Engineer: The target is a Halobacterial output domain-containing protein from Natrialba: MDSELGQQKNARTASSTTVHREFELSRSASLAAIETVATAADCDPTELVPLYEVIDPDALDALFGSQSDLADPETRISFGYEGFSVIMARHGQKLTVKASQQAE

The starting binder is a 90-residue minibinder: SPRRRRKVRELAERLERLLREAGRDRERIKEAAREVLRRYFDAFEGDEEGRREAGRELWNVGVEEYPDDPPALLHLQEAYMEEEERRRRQ

Modelled complex:
């Protein structure tokens, strides 16, 4: 029983603030973004506004697809989606997606 | 509840059939999504837990049918938004 009570009193903010996931590069970047934000928002992916309203899904998938295995060690992009700041990055053979609830 | 799980399975199976019949026909995919999402809102009105369970299953069906075509899955999101807006106007 630790002194984590303060964090739990801010649970609505803390429980939805940041989710970080890793995916194989074979996974669609669009799906990874949608599913990560759905997890952070604690909702079903279907409930989110269509991703194409905030970013081109085909462009996003092309950027992180197998043919984008660039000599540059990292590809990085950020965009807003459903009140979250989404940061996607490639490092080696992994796609990482971080969704953080945007502060006002 | 066994009744809720049956409703979830029936919706998921309907979506699976309609998507398999649609293949890559964009308009038929849109129509399938609209039909299923209308039934989804009707079936789980006032049942938030059932709606979450059903929504997860419908998304999984879409991913299984279109694992390499994410734009097709966005029609589910589109149908959800359209049906939600339509019901708000009523």
């Amino acid at each position: 029983m630790d002194s984590e009570l303060g964090q739990q009193k801010n649970a609505r903010t803390a429980s939805s603030t940041t989710v970080h996931r890793e995916f194989e590069l074979s996974r669609s970047a669009s799906l990874a973004a949608i599913e990560t934000v759905a997890t952070a928002a604690d909702c079903d992916p279907t409930e989110l506004v269509p991703l194409y309203e905030v970013i081109d899904p085909d462009a996003l998938d092309a950027l992180f697809g197998s043919q984008s295995d660039l000599a540059d060690p990292e590809t990085r992009i950020s965009f807003g989606y459903e009140g979250f700041s989404v940061i996607m990055a490639r490092h080696g053979q992994k796609l990482t997606v971080k969704a953080s609830q945007q502060a006002e | 509840s066994p009744r809720r799980r049956r409703k979830v399975r029936e919706l998921a199976e309907r979506l699976e059939r309609l998507l398999r019949e649609a293949g890559r026909d964009r308009e038929r995919i849109k129509e399938a999504a609209r039909e299923v999402l209308r039934r989804y809102f009707d079936a789980f009105e006032g049942d938030e837990e059932g709606r979450r369970e059903a929504g997860r299953e419908l998304w999984n069906v879409g991913v299984e049918e279109y694992p390499d075509d994410p734009p097709a899955l966005l029609h589910l999101q589109e149908a959800y938004m359209e049906e939600e807006e339509r019901r708000r106007r009523q």

Where do they meet?

Analyst: The site spans the target's helical residues L31, I34 and E35, an acidic stretch from D42 to E47, and the run from L48 to Y52. From the binder's third helix, R52 forms a salt bridge with target D42, while W59 lies against target L31, I34, P45 and T46 and hydrogen bonds to E35. From the fourth, Q77 hydrogen bonds to the target's P45 and L51 backbone and to its Y81. Every structure and binding effect here is a computer prediction, not a laboratory measurement.

Engineer: What happens with binder substitutions L37H, V63K and P70A? P70 rests on target L31, while L37 grazes the target's T46, and V63 its L31 and E35.

Analyst: Computed binding goes down sharply, and no reliable complex emerges. Adding charge and trimming a ring beside the target's hydrophobic L31 may hurt, but the three substitutions cannot be separated.

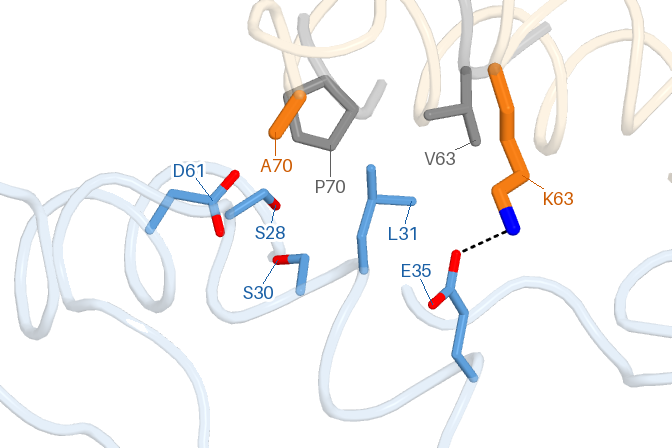
P70A and V63K near target L31 and E35, with old side chains gray, new ones orange and target residues blue. Each close-up shows one of several predicted models, with close polar atoms joined by dashes; the text goes by what most predictions agree on, which may be fewer bonds.

Engineer: Back on the starting design, what about P70R with Y80N? Binder Y80 lies against target T46 and E47.

Analyst: Predicted binding is about the same, so neither is kept. R70 touches target S28 and L31, N80 hydrogen bonds to target T46, and binder Y40 gains a hydrogen bond to target D44. These polar contacts may offset the lost rings.

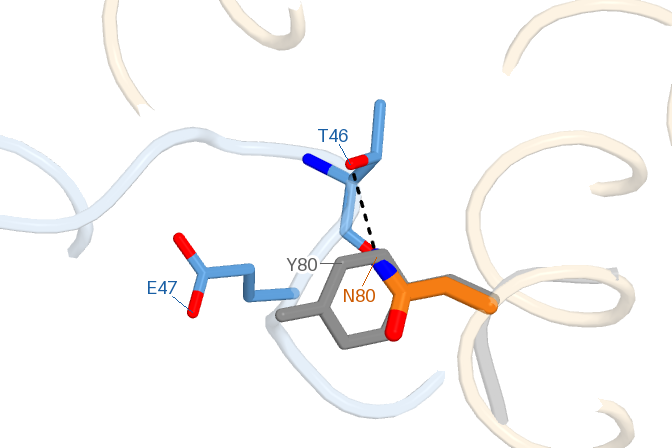
Y80N beside target T46 and E47, with the old binder laid onto the new pose.

Engineer: And L73I with Q77K? L73 touches target L31, and Q77 makes those backbone hydrogen bonds.

Analyst: This design is predicted to bind worse, and it docks differently. I73 meets target L63, while K77 bonds to the target's L63, S66 and D72. Lysine cannot accept hydrogen bonds as glutamine does, which may explain why the original arrangement gives way.

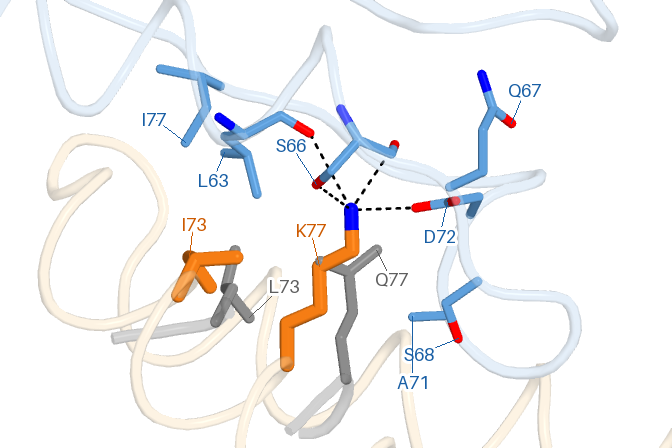
Q77K and L73I near target L63, S66 and D72, with the old binder laid onto the new pose.

Engineer: How do R56Y, L76F and E78R fare? R56 brushes target D44, L76 brushes target T46, and E78 hydrogen bonds to target Y52.

Analyst: Far worse in the prediction, with no dependable placement. Two new aromatic rings could crowd the target's D44 to T46 stretch, and arginine cannot take over glutamate's role as an acceptor.

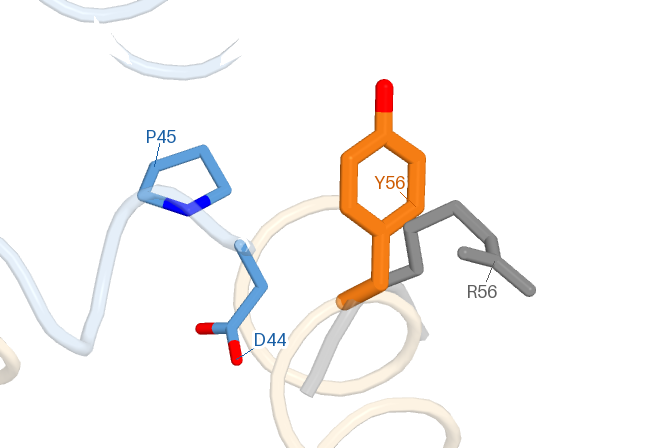
R56Y beside target D44 and P45.

Engineer: Take Y40L, N60E, P70D and E78Y. Y40 skims target D44, N60 has no lasting contact, P70 meets target L31, and E78 bonds to target Y52.

Analyst: Computed binding drops steeply, and the binder finds no clear position. An aspartate against the target's L31 is one plausible cost, and losing the E78 bond is another.

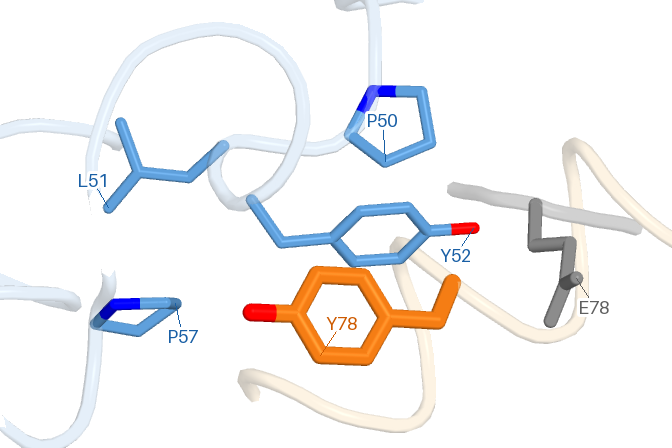
E78Y near target P50, L51, Y52 and P57.

Engineer: What about R56N with Q77E? R56 is at the edge of target D44, and Q77 bonds to the target's backbone and Y81.

Analyst: The design is predicted to bind much worse, without a credible complex. Glutamate has nearly glutamine's shape but lacks its donor group, so it would probably press a negative charge against backbone carbonyls. R56N may contribute too.

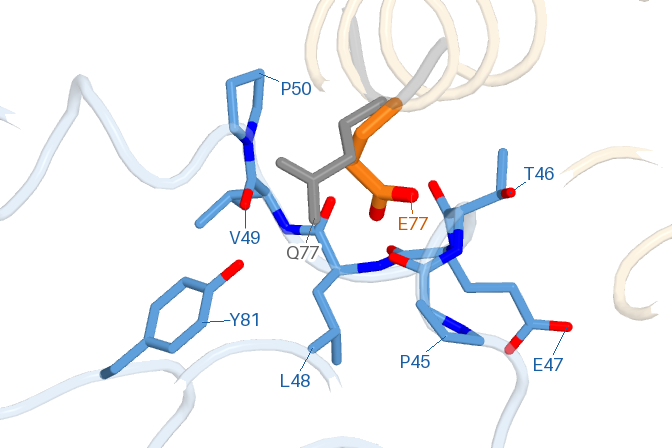
Q77E near target P45, T46, P50 and Y81, with the variant laid onto the earlier design's pose.

Engineer: Suppose the substitutions are R52T, L74V and Q77L. R52 pairs with target D42, L74 touches the target's L51, Y52 and P57, and Q77 has its hydrogen bond network.

Analyst: There is a large fall in computed binding, and the docking is uncertain. A salt bridge, some hydrophobic reach and the amide all go together, so any could be responsible.

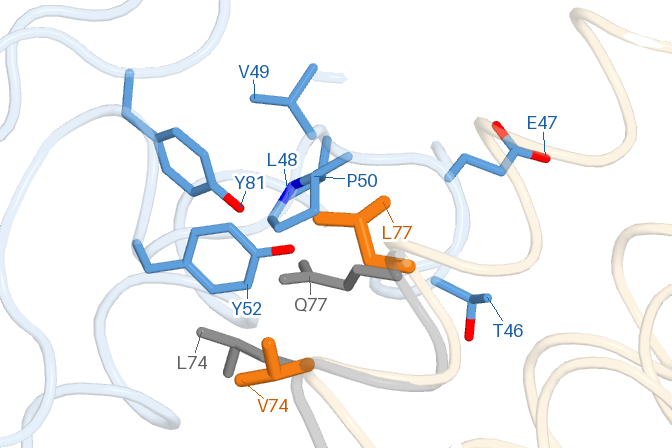
Q77L and L74V near target P50, Y52 and Y81, with the variant laid onto the earlier design's pose.

Engineer: And R51H, R52Y and Y80N? On the binder, R51 grazes target D44, R52 bridges to target D42, and Y80 covers target T46 and E47.

Analyst: Predicted binding is far weaker, with no convincing fit. Y80N is tolerated alongside P70R, so suspicion falls on removing two positive charges that face an acidic patch.

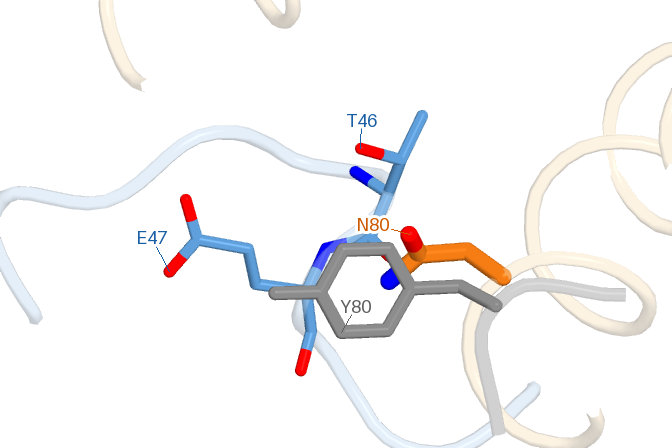
Y80N beside target T46 and E47.

Engineer: What do Y40L, N60D and M81H do? Y40 just reaches target D44, N60 has no regular partner, and M81 lies against target P50 and E53.

Analyst: Computed binding goes up, making this the best design so far, and all three carry forward. H81 hydrogen bonds to the target's E47 and L48 backbone and lies along E47 to P50. Binder R52 gains a salt bridge with target E47, and binder R56 settles against target P45. Histidine's polar ring may suit the exposed backbone, though L40 and D60, which make no lasting contact, could help indirectly.

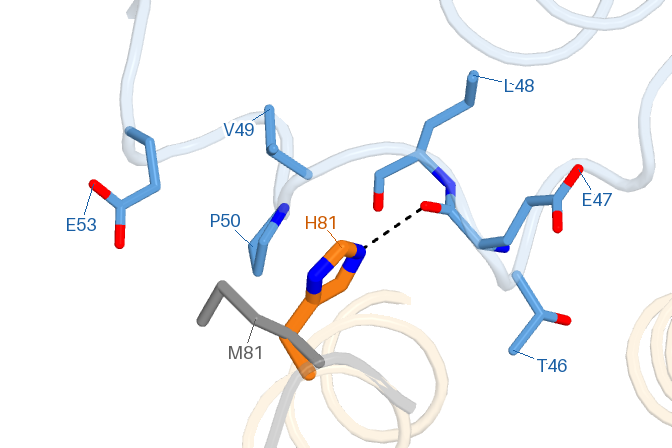
M81H beside target E47, L48, V49 and P50.

Engineer: On that design, what about P71L, L76E, Q77F and E78R? P71 skims target D58 and L76 target T46, while Q77 and E78 keep their hydrogen bonds.

Analyst: It is predicted to bind far worse, and no trustworthy arrangement appears. Phenylalanine cannot supply Q77's bonds, and E76 adds negative charge near an acidic surface, both likely liabilities.

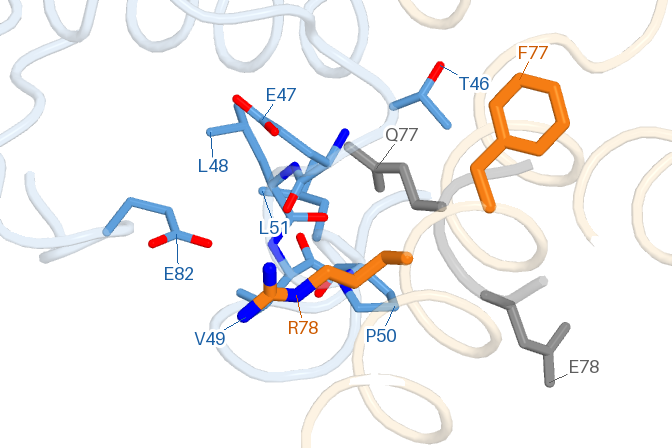
Q77F and E78R near target T46 to L51, with the variant laid onto the earlier design's pose.

Engineer: How about L73M, Q77L and Y80R? L73 meets target L31, Q77 bonds to the target's backbone and Y81, and Y80 rests on target T46 and E47.

Analyst: Computed binding goes down heavily. M73 still touches target L31, L77 sits against the target's T46, L48 and P50, and R80 even gains a salt bridge with target D44. But Q77's hydrogen bonds vanish, as do those from binder E78 to target Y52 and binder H81 to target E47. Filling the space at 77 seems a poor replacement for satisfying its polar neighbors.

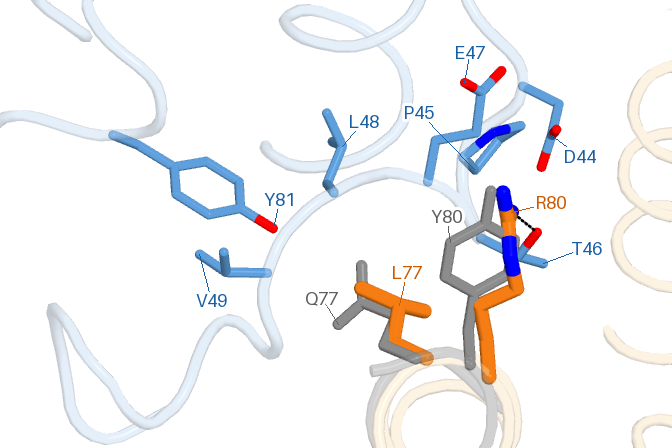
Q77L and Y80R near target D44, T46, E47 and Y81.

Engineer: Consider R56P, L76F and E78W. R56 now leans on target P45, L76 brushes target T46, and E78 bonds to target Y52.

Analyst: The prediction shows a major loss of binding and no settled complex. Proline within the binder's third helix could distort the segment carrying R52 and W59, and the two large rings may not fit.

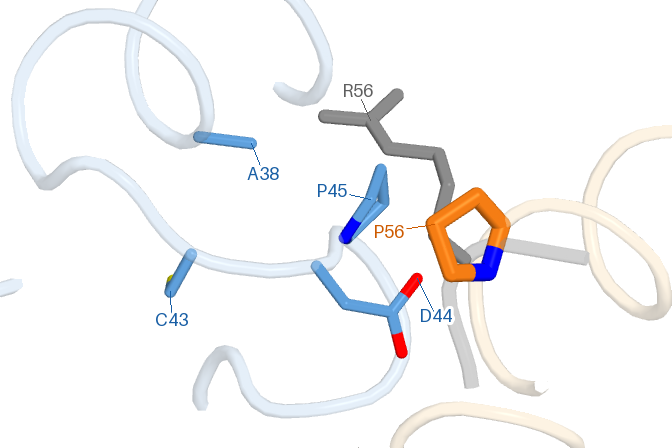
R56P near target C43, D44 and P45.

Engineer: And G55N with W59Y? G55 lies just within reach of target D44 and T46. W59 contacts the target's I34, P45 and T46 and bonds to its E35.

Analyst: Modelled binding falls a long way, leaving the placement unresolved. There may be no room for a side chain at 55, and tyrosine offers a smaller ring with its donor in a different place.

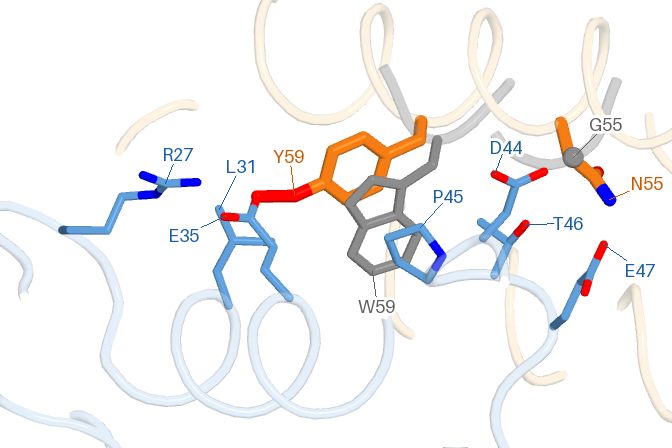
W59Y and G55N near target E35, D44, P45 and T46.

Engineer: What of L37I, P67N and L73V? L37 has no consistent contact, P67 grazes target L31, and L73 sits against it.

Analyst: Computed binding holds roughly level, and the substitutions are set aside. I37 brushes target T46, N67 brushes the target's S26 to S28 and L31, and V73 only skims that leucine. A full leucine contact from binder position 73 appears dispensable.

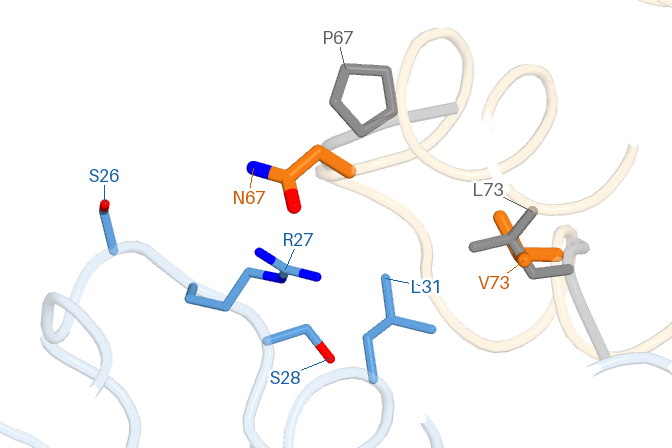
P67N and L73V near target S26, R27, S28 and L31.

Engineer: Then L73P with E84R? L73 touches target L31, and E84 has no steady partner.

Analyst: The pair is predicted to bind better and joins the best design so far. P73 keeps the contact with target L31, R84 lightly touches target E47, and binder Q77 reaches target I34. Binder E78 now rests against target Y52 without a hydrogen bond, and binder H81 loses its backbone bonds, so these seem nonessential. Reversing a charge near target E47 may help, and proline is often tolerated near a helix's start, but neither is isolated.

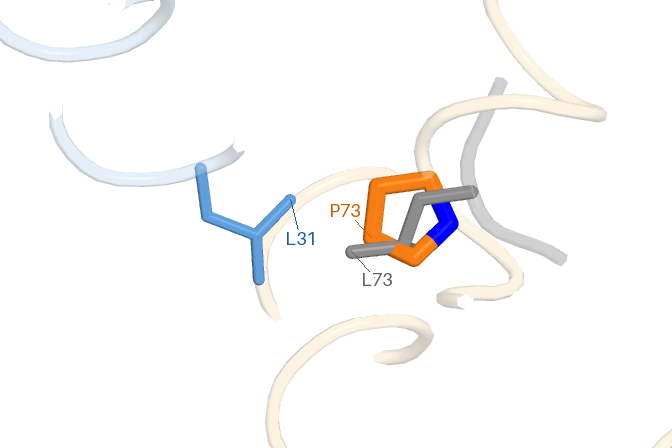
L73P beside target L31.

Engineer: What about R3E, G62A, P71S and H75D? None of those residues has a sustained contact with the target.

Analyst: Computed binding goes up, so all four enter the best design so far. The new residues make no sustained contact either, and the only addition is binder P70 against target S28. Alanine may steady the helix better than glycine, but the contacts do not explain the gain.

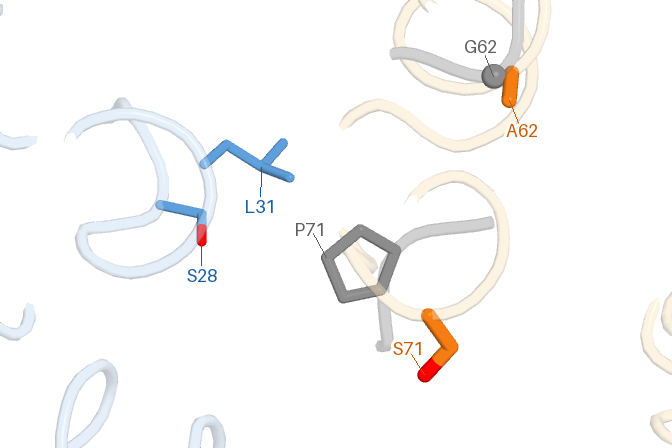
P71S and G62A, with target S28 and L31.

Engineer: How do R56A, P70V and L74E compare with that? R56 lies on target D44 and P45, P70 on target S28 and L31, and L74 on target P57.

Analyst: They are predicted to bind worse. A56 only grazes target D44, V70 touches the target's S30, L31 and P57, and E74 hydrogen bonds to its L51 and Y52 backbone. Binder E78 regains its bond to target Y52, but binder Q77 leaves target I34 and binder H81 leaves target P50. The added hydrogen bonds apparently fail to repay the lost packing.

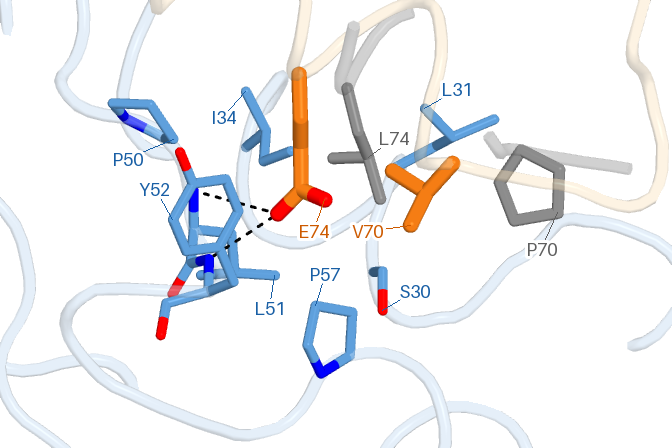
P70V and L74E near target S30, L31, L51, Y52 and P57.

Engineer: And R51Y with W59F? R51 grazes target D44. W59 covers the target's L31, I34, E35 and P45 and hydrogen bonds to that E35.

Analyst: Computed binding goes down. Y51 still just reaches target D44, and F59 keeps the hydrophobic contacts but loses target E35. Binder R52 also loses its salt bridge with target E47, and binder Q77 its contact with target I34. Phenylalanine lacks tryptophan's ring NH, which plausibly accounts for part of the decline.

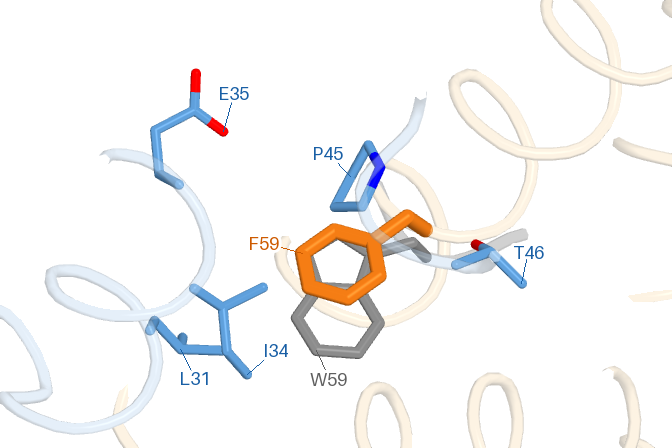
W59F near target L31, I34, E35 and P45.

Engineer: What if W59F comes with R56N? W59 has those same contacts, and R56 lies against target D44 and P45.

Analyst: This pairing is also predicted to bind worse. F59 touches the target's L31, I34, P45 and T46 but again misses E35, and N56 retains only target D44. Binder G55 loses its backbone hydrogen bond to target T46. Two declines sharing W59F suggest that tryptophan matters, though it never changes alone.

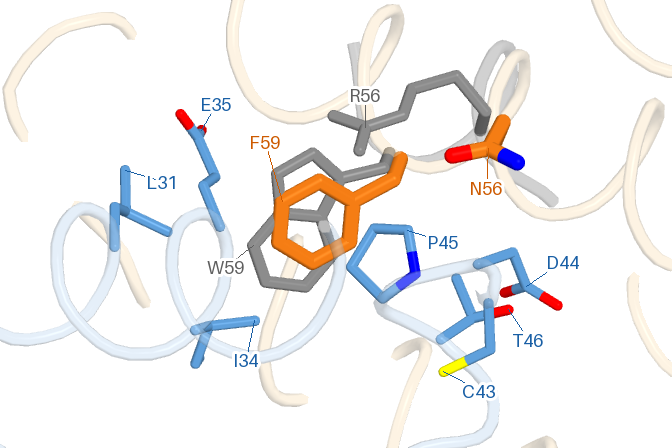
W59F and R56N near target L31, I34, E35, D44 and P45.

Engineer: Which design comes out best overall?

Analyst: The one carrying R3E, Y40L, N60D, G62A, P71S, L73P, H75D, M81H and E84R. It is predicted to bind far better than the start, with a confidently modelled interface.

Its sequence is: SPERRRKVRELAERLERLLREAGRDRERIKEAAREVLRRLFDAFEGDEEGRREAGRELWDVAVEEYPDDPSAPLDLQEAYHEERERRRRQ

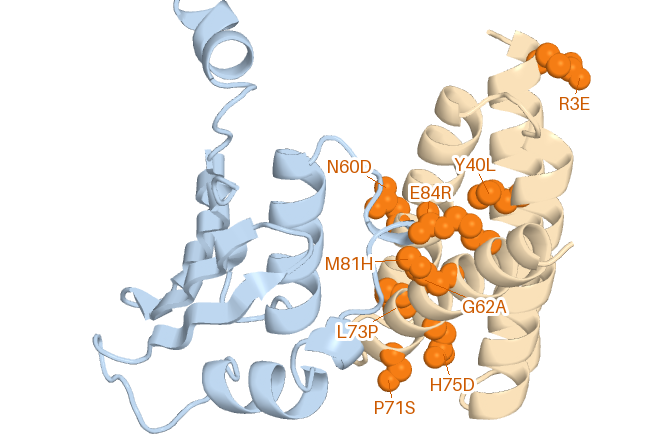
The whole final complex, with the target pale blue, the binder pale orange and side chains that differ from the start as orange spheres.

Engineer: So what does this target want from a binder?

Analyst: The predictions favor two binder anchors: glutamine at 77, bonding to the target's P45 and L51 backbone and Y81, and tryptophan at 59, covering the target's L31, I34 and P45 while bonding to E35. Every design replacing either has lower computed binding, though always alongside other substitutions.

Around them, the predictions favor binder arginines at 52 and 56 facing the target's acidic stretch, and glycine at 55 close to target T46. Binder prolines at 70 and 73 meet target L31, although both positions tolerate some change. Binder L74 against target P57, E78 against target Y52, Y80 over target T46 and E47, and H81 against target P50 complete the surface.

The predictions argue against losing the amide at 77, shrinking the ring at 59, stripping those arginines, or adding bulk at 55 and 76. They also show that an extra hydrogen bond or salt bridge does not guarantee better computed binding, and that substitutions away from the interface can raise it.